# Side-chain substitutions in a minibinder against a DUF7683 protein

The surface covered by this binder lies on a DUF7683 domain-containing protein from Enterobacteriaceae. It spans several strands, neighboring loops and part of a helix, with acidic side chains scattered among hydrophobic ones.

Target sequence: MIVYSIDVYSKTDELLLYEIIISQRNVAALYDIMGISDEDEADFSHGIGVYNINEKQARLLEKLIGKIFYSEDLIFQLSGGEL

Starting sequence of the 94-residue minibinder: NKNIDKLSERAWKEYEFIFFKVLKRAGISLREAQEISKRKKLLNIFYNAYEEEPKIFKAYLQGSNEKVRKTEEYKIAKKKVEEFVEEVKKLAAQ

Here is the predicted structure of the unmutated complex.
């Protein structure tokens, strides 16, 4: 099973601060929000790749998961992995 | 010793991303973790370490869950994995 997370880093030192786990019911929506191309779909579905999250995508993710997390002082990436 | 060159491209990419996740959780900066995880020699070292003792890396990566971080299994894995990462950092600096 692939679990996806929003990885949150400090812009100052680029260290990982925390991760926000994406619930499995929301995974299907990630493809459209992140703009996953047909070419990248196989990699994305296997949890391969790290995807930068811009502000527009972050606001969509906030709406999807029901949680405000965006700040311009932070770096956000979407990643996946097997359990 | 196993050679990561013998893996399919997809399997290779998977180990690269597991290694990257381990590095970032161990406190290595985003930029440095991305650079280290793509270096073939270091990735091969990680691949062999992972195949010898996969449970410690798997347990460590579940550390995003606060309840997991309180378990003895995680604490043991954290110590072992972070010791491994310190060795990787030394090799990366050579």
């Amino acid at each position: 099973m692939i679990v996806y997370s929003i990885d949150v880093y400090s812009k100052t030192d680029e260290l990982l601060l925390y991760e926000i786990i994406i619930s499995q019911r929301n995974v299907a929506a990630l493809y459209d929000i992140m703009g996953i191309s047909d070419e990248d779909e196989a990699d994305f579905s296997h949890g391969i790749g790290v995807y930068n999250i811009n502000e527009k995508q972050a606001r969509l993710l906030e709406k999807l998961i029901g949680k405000i997390f965006y700040s311009e002082d932070l770096i956000f990436q979407l990643s996946g992995g097997e359990l | 010793n196993k050679n990561i060159d013998k893996l399919s491209e997809r399997a290779w990419k998977e180990y690269e991303f597991i290694f990257f996740k381990v590095l970032k959780r161990a406190g290595i900066s985003l930029r440095e973790a991305q650079e280290i995880s793509k270096r073939k020699k270091l990735l091969n070292i990680f691949y062999n370490a992972y195949e010898e003792e996969p449970k410690i890396f798997k347990a460590y990566l579940q550390g995003s869950n606060e309840k997991v971080r309180k378990t003895e299994e995680y604490k043991i894995a954290k110590k072992k994995v972070e010791e491994f990462v310190e060795e990787v950092k030394k090799l990366a600096a050579q």

All structures here were modeled and every statement about binding is a prediction drawn from them, with nothing measured. Each round altered the baseline, the best design up to that point, and was compared with it. Substitutions always refer to the binder.

## Round 1: R10->M, K13->I, I28->M, S29->E

In the binder's first helix, R10 and K13 formed salt bridges with target D43, and R10 also hydrogen-bonded to target H46. In the following loop, I28 grazed target L15 and S29 rested against target E14.

Together, the substitutions were predicted to weaken binding greatly, and the start remained the baseline. The variant could not be placed reliably. Removing positive charges and adding a negative one probably suited this acidic surface poorly.

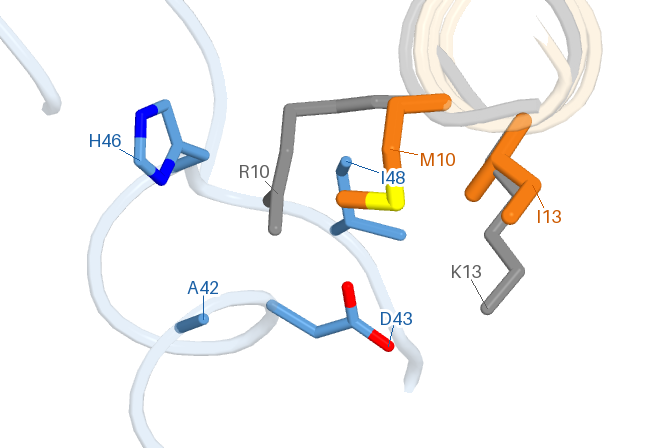
R10->M and K13->I are overlaid on the earlier pose near target A42, D43, H46 and I48, with old side chains gray, new ones orange and target residues blue. Throughout, dashed lines are the polar contacts of just the one model drawn; the discussion ignores those that don't recur across predictions.

## Round 2: S64->A

Binder S64, in a loop, lay against target E19. With alanine there, predicted affinity increased, and the variant became the baseline.

A64 made only light contact with target E19 and I21. Dropping the hydroxyl may have eased the cost of shielding a polar group from water, although the contacts offered no clear explanation.

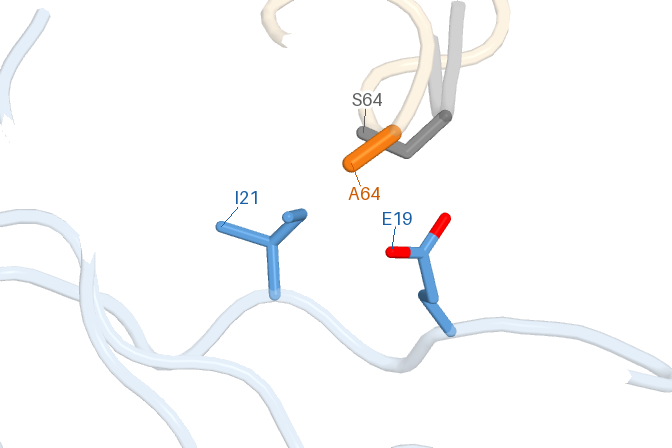
S64->A is shown beside target E19 and I21.

## Round 3: A64->D

Aspartate replaced the alanine that skimmed target E19 and I21. The variant ranked lower, so A64 stayed.

No dependable pose emerged, but repulsion between the new carboxylate and target E19 was a plausible cause.

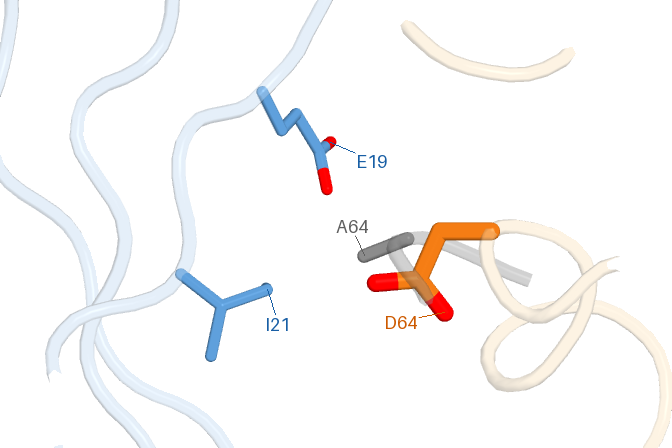
A64->D is shown with target E19 and I21.

## Round 4: R25->L, G27->A, S29->R, R31->K

Binder R25, in the first helix, formed a salt bridge with target E19. In the loop, G27 brushed target L15 and S29 touched target E14. R31, in the second helix, lay against that same glutamate, making a salt bridge and a backbone hydrogen bond.

This combination was far less likely to bind, by the model, and was set aside. Its placement was uncertain. Losing the charge at position 25 may have contributed, but the effects could not be separated.

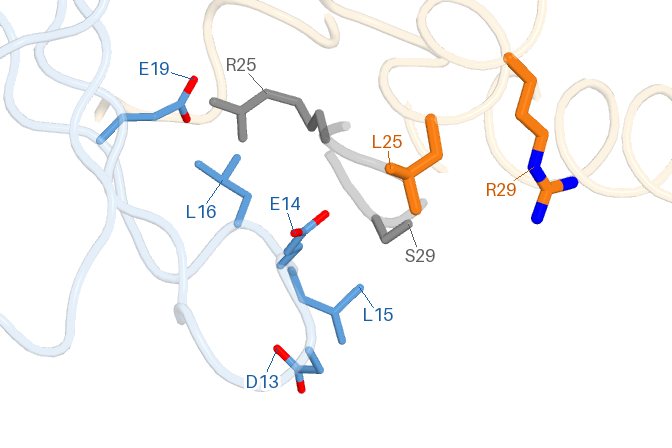
R25->L and S29->R are overlaid on the earlier pose near target D13, E14, L15, L16 and E19.

## Round 5: K21->I, R31->K

Binder K21, in the first helix, lightly touched target G80 and G81, while R31 engaged target E14. Predicted affinity decreased sharply, and neither substitution was kept.

The model settled on no trustworthy arrangement. Isoleucine lacks lysine's reach and charge, and lysine lacks arginine's broad hydrogen-bonding group, so either change could have mattered.

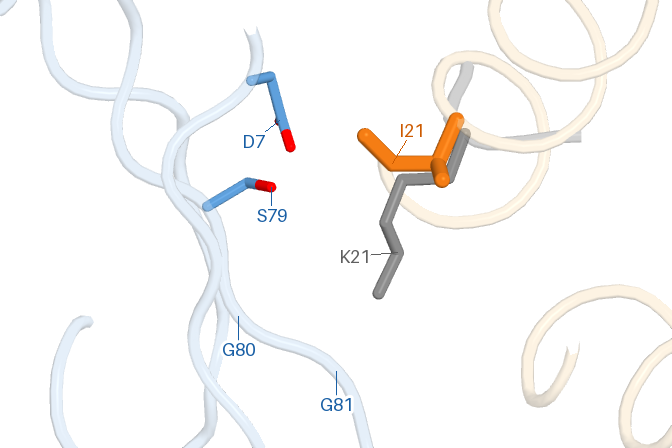
K21->I is overlaid on the earlier pose near target D7, S79, G80 and G81.

## Round 6: R25->M, R31->M

Methionines replaced the arginines paired with target E19 and E14. The change was predicted to impair binding severely, leaving the baseline in place.

The new contacts could not be assigned with confidence. Methionine is long and flexible but neutral, which suggested that length alone was insufficient at one or both positions.

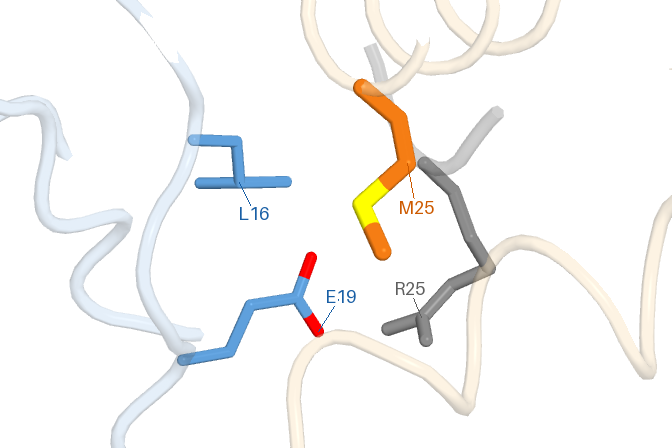
R25->M is shown beside target L16 and E19.

## Round 7: R25->H

Here binder R25, the salt-bridge partner of target E19, was changed alone. The variant ranked lower and was dropped.

H25 leaned on target L16 and hydrogen-bonded to target E19. Because histidine is mostly neutral, these contacts probably fell short of replacing the charged pair.

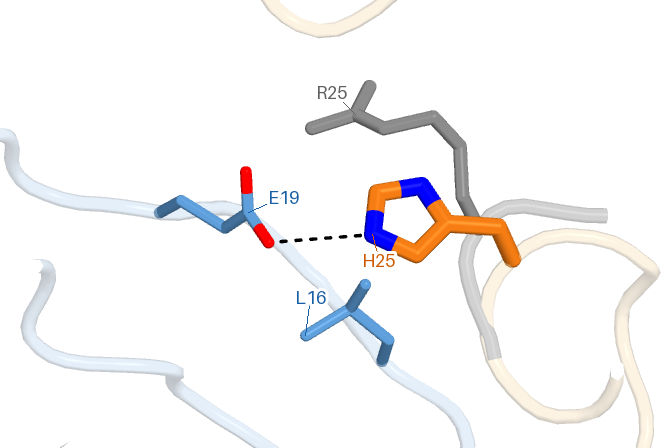
R25->H is shown with target L16 and E19.

## Round 8: S29->R

Binder S29 sat in the loop against target E14. Arginine there was predicted to strengthen binding and entered the baseline.

R29 lay along target D13 and hydrogen-bonded to its backbone. Its reach and positive charge likely suited this acidic loop. The same substitution had appeared in round 4, showing how a group of changes can hide a favorable member.

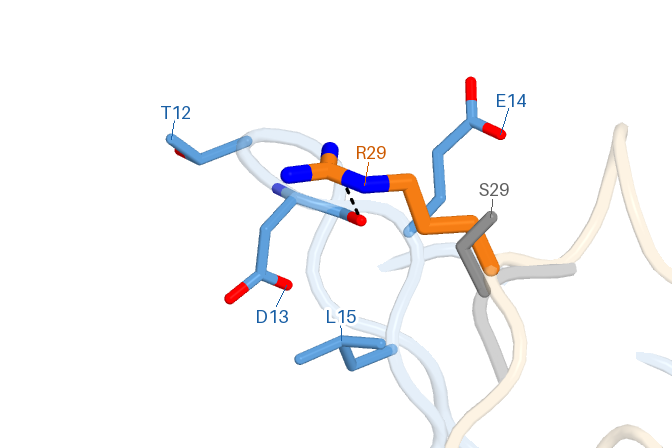
S29->R is shown near target T12, D13, E14 and L15.

## Round 9: A64->S

Binder A64, still in glancing contact with target E19 and I21, was returned to serine. Predicted affinity decreased, and alanine was retained.

S64 settled against target E19, and binder R10 gained a hydrogen bond to target H46. These contacts did not explain the decline, but the ranking agreed with round 2.

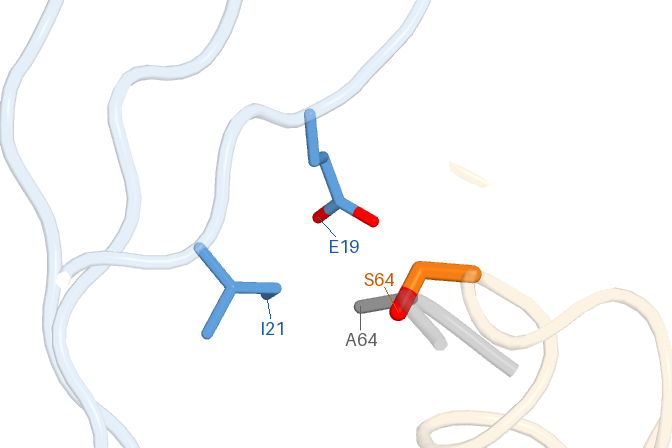
A64->S is shown beside target E19 and I21.

## Round 10: F17->I, K24->R

Both positions lay in the binder's first helix. F17 covered target I48, G49 and V50, while K24 formed a salt bridge with target D7 and touched target Y9 and L16. The pair was predicted to improve binding and was carried forward.

I17 contacted only target G49. R24 bridged target D7 and E19, hydrogen-bonded to Y9 and stayed against L16. Arginine's ability to engage several partners was an appealing explanation, although neither substitution was tested alone.

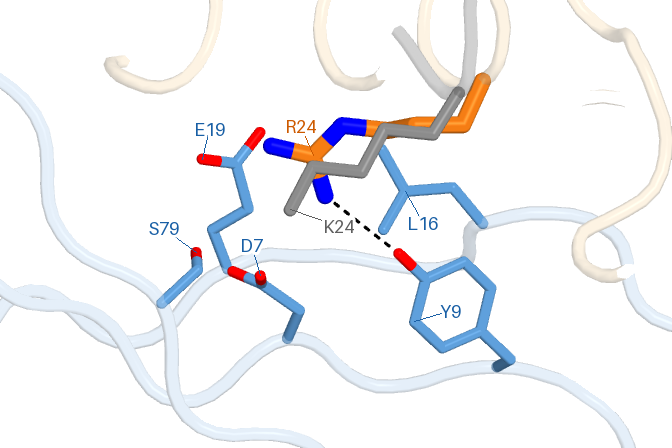
K24->R is shown among target D7, Y9, L16, E19 and S79.

## Round 11: W12->Q, K13->R, I28->V, A64->S

Binder W12, in the first helix, had no persistent target contact. K13 paired with target D43 and touched I48, binder I28 grazed target L15, and A64 now rested on target E19. The variant ranked higher and became the baseline with all four substitutions.

Q12 remained out of steady contact, R13 kept the salt bridge, and V28 still grazed target L15. S64 hydrogen-bonded to target E19. Elsewhere, binder I17 reached target V50, and binder E14 came close to the like-charged target E82. Serine alone had ranked below alanine, so it either benefited from its new surroundings or was carried by the other changes.

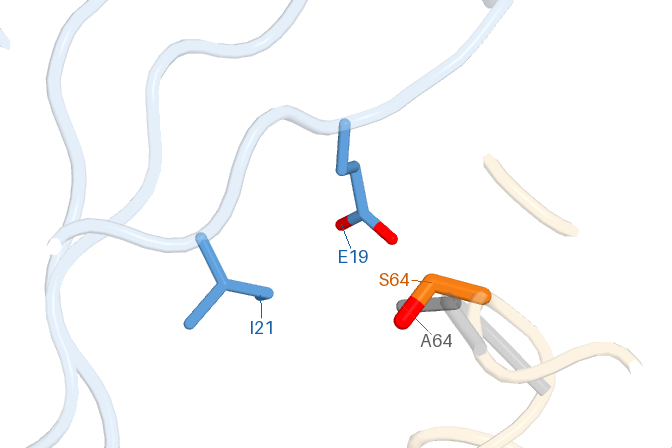
A64->S is shown next to target E19 and I21.

## Round 12: E14->L, R31->L, Q62->L, S64->N

Binder E14, in the first helix, touched target I48 near E82, and R31 made a backbone hydrogen bond with target E14. Q62, in the fourth helix, brushed target L83, while S64 bonded to target E19. Predicted affinity fell steeply, and the set was discarded.

The binder adopted a different pose, with N64 against target V50 and none of the new leucines in lasting contact. Lost polar contacts may have let it shift, though no single cause was isolated.

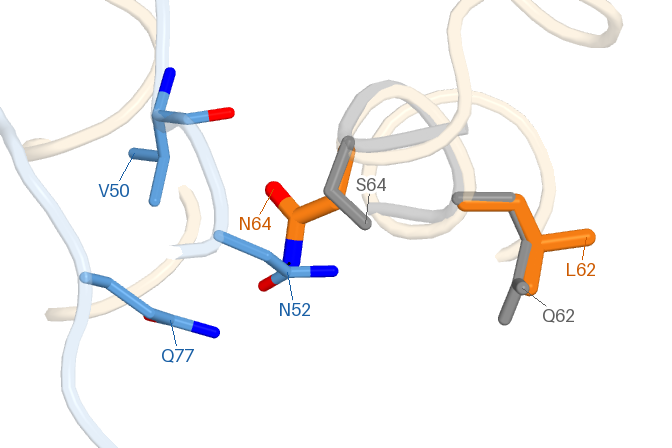
S64->N and Q62->L are shown near target V50, N52 and Q77, with the old binder overlaid on the new pose.

## Round 13: E14->F, S64->H

Rings replaced binder E14, which lay by target I48 and E82, and S64, which bonded to target E19. Predicted affinity was essentially unchanged, so the baseline stood.

F14 touched target I48, and H64 rested against target E19 and I21. Relief of charge repulsion may have offset the lost hydrogen bond, or both may have mattered little.

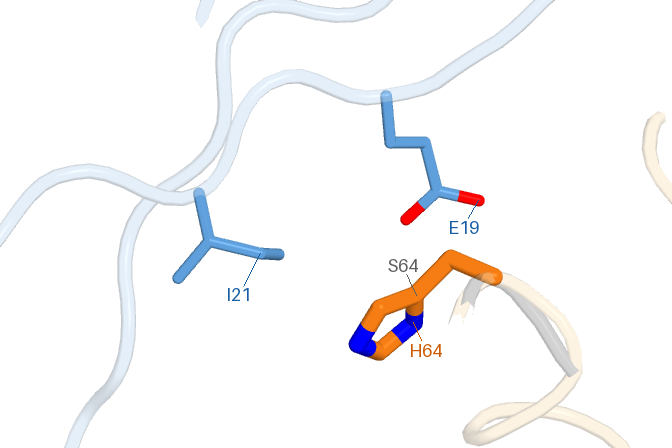
S64->H is shown beside target E19 and I21.

## Round 14: R10->Y, E14->R

Binder R10 paired with target D43, binder E14 sat near target E82, and both touched target I48. The variant ranked about level with the baseline and was not adopted.

Y10 lay against target H46 and I48, while R14 formed a salt bridge with target E82. Binder I17 lost contact with target V50, and S64 lost its hydrogen bond. The new salt bridge plausibly compensated for what was given up.

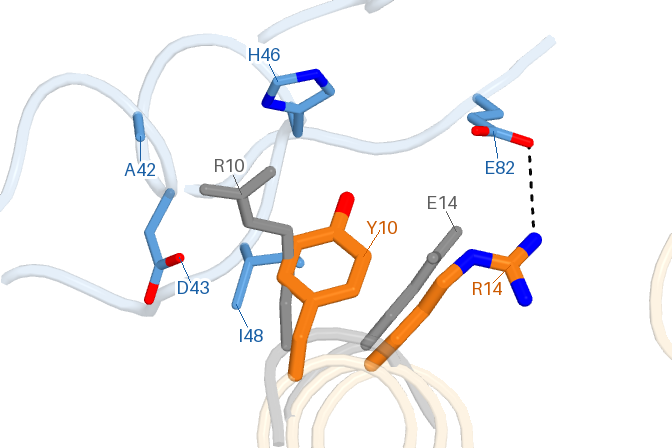
R10->Y and E14->R are shown with target A42, D43, H46, I48 and E82.

## Round 15: L30->E

Binder L30, in the second helix, nestled among target Y9, E14, I75 and Q77, and its backbone hydrogen-bonded to that of target E14. Glutamate was predicted to weaken binding greatly, so leucine stayed.

The pose changed, leaving E30 against target L16 and the like-charged E19. The original, partly hydrophobic site probably could not accommodate a carboxylate.

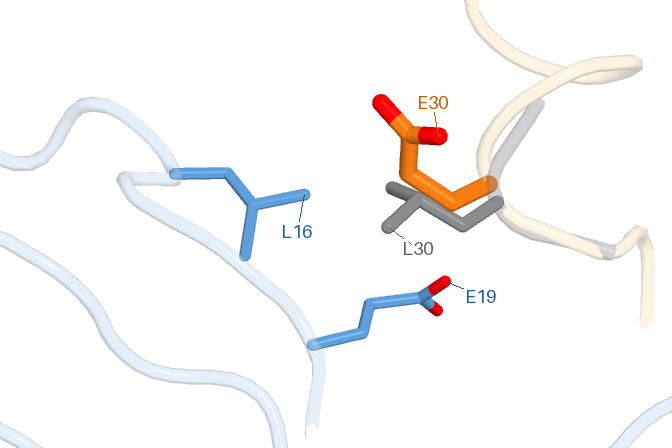
L30->E is shown near target L16 and E19, with the old binder overlaid on the new pose.

## Round 16: R24->Y

Binder R24 formed salt bridges with target D7 and E19, hydrogen-bonded to Y9 and touched L16. With tyrosine, the design ranked far lower and was rejected.

Y24 hydrogen-bonded to the same acids and lay against target Y9 and L16, while binder S64 lost hold of target E19. Keeping the partners without the charge appeared to be a poor exchange.

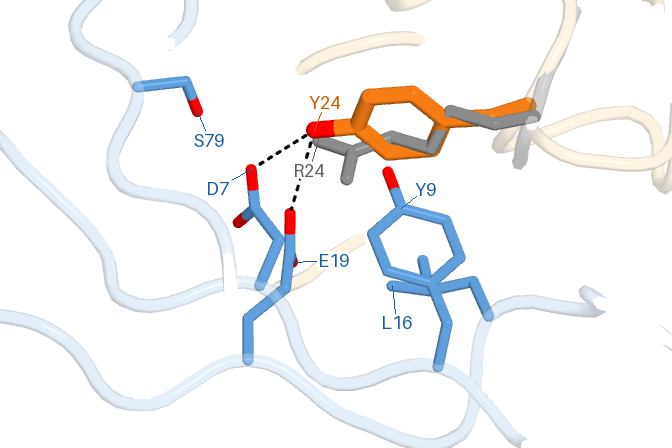
R24->Y is shown among target D7, Y9, L16, E19 and S79.

## Round 17: R13->Y, E14->L, I17->Y, R25->Y

Along the first helix, R13 and R25 paired with target D43 and E19, respectively. Binder E14 touched target I48, and I17 covered target G49 and V50. The variant was much less likely to bind, by the model, and the baseline held.

Y13 and L14 both touched target I48. Y17 hydrogen-bonded to the backbone of target G47 and G80, and Y25 to target E19. These contacts probably could not repay the missing salt bridges, although other losses, including binder K21's hydrogen bond to target S79, may have contributed.

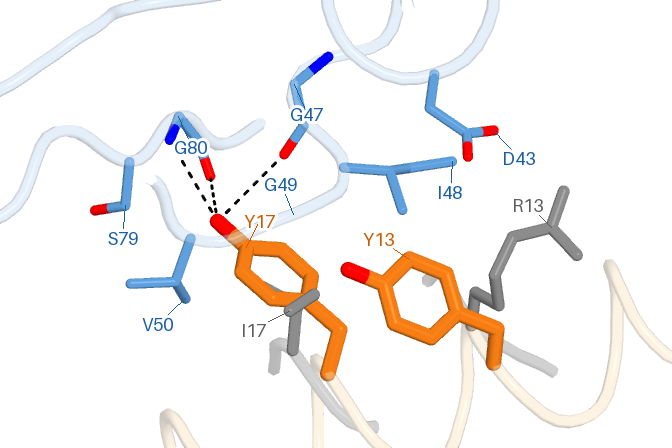
I17->Y and R13->Y are shown with target D43, G47, I48, G49, V50, S79 and G80.

## Round 18: R31->N

Binder R31 met target E14 through a backbone hydrogen bond. Asparagine was predicted to impair binding severely and was not kept.

The binder moved to another pose, in which N31 had no stable partner. A backbone bond alone did not explain this sensitivity. Arginine may have supplied longer-range attraction or supported the local helix shape.

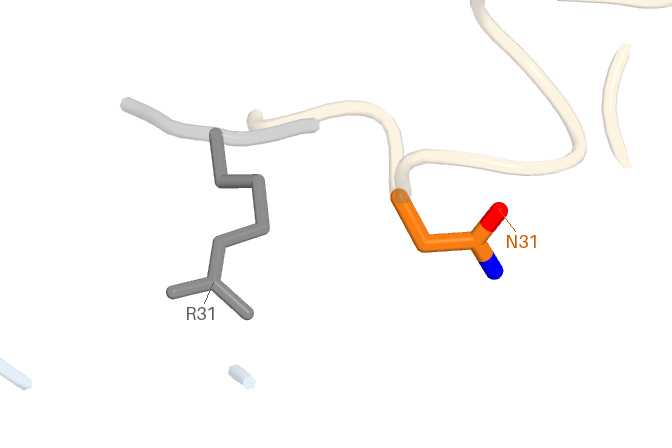
R31->N is shown with the old binder overlaid on the new pose and no target residue near enough to draw.

## What this target wants from a binder

The best design overall came from round 11 and ranked far higher than the start, with a confidently modeled interface. Its net substitutions were W12->Q, K13->R, F17->I, K24->R, I28->V and S29->R.

Final sequence: NKNIDKLSERAQREYEIIFFKVLRRAGVRLREAQEISKRKKLLNIFYNAYEEEPKIFKAYLQGSNEKVRKTEEYKIAKKKVEEFVEEVKKLAAQ

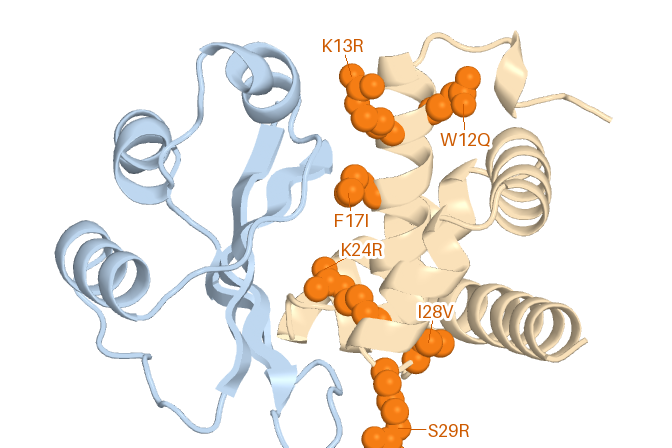
The final complex is shown with the target pale blue, the binder pale orange and side chains that differ from the start as orange spheres.

The predictions favored long, positive side chains facing the target's acids: R24 at target D7 and E19, R25 at target E19, and R31 near target E14. Arginine also outranked serine at position 29, although its contact with target D13 did not persist in the final model. Binder R10 and R13 paired with target D43, and K21 hydrogen-bonded to target S79 and G80, but none of these was varied alone.

Among the nonpolar contacts, the predictions favored keeping L30 against target Y9 and I75. The best design also placed I17 over target G49 and V50, and F20 on V50. Binder positions 10, 14 and 64 tolerated some paired changes.

The predictions argued against acids at binder positions 30 and 64, and against neutral replacements for R24, R25 or R31, even where the new side chain still made hydrogen bonds.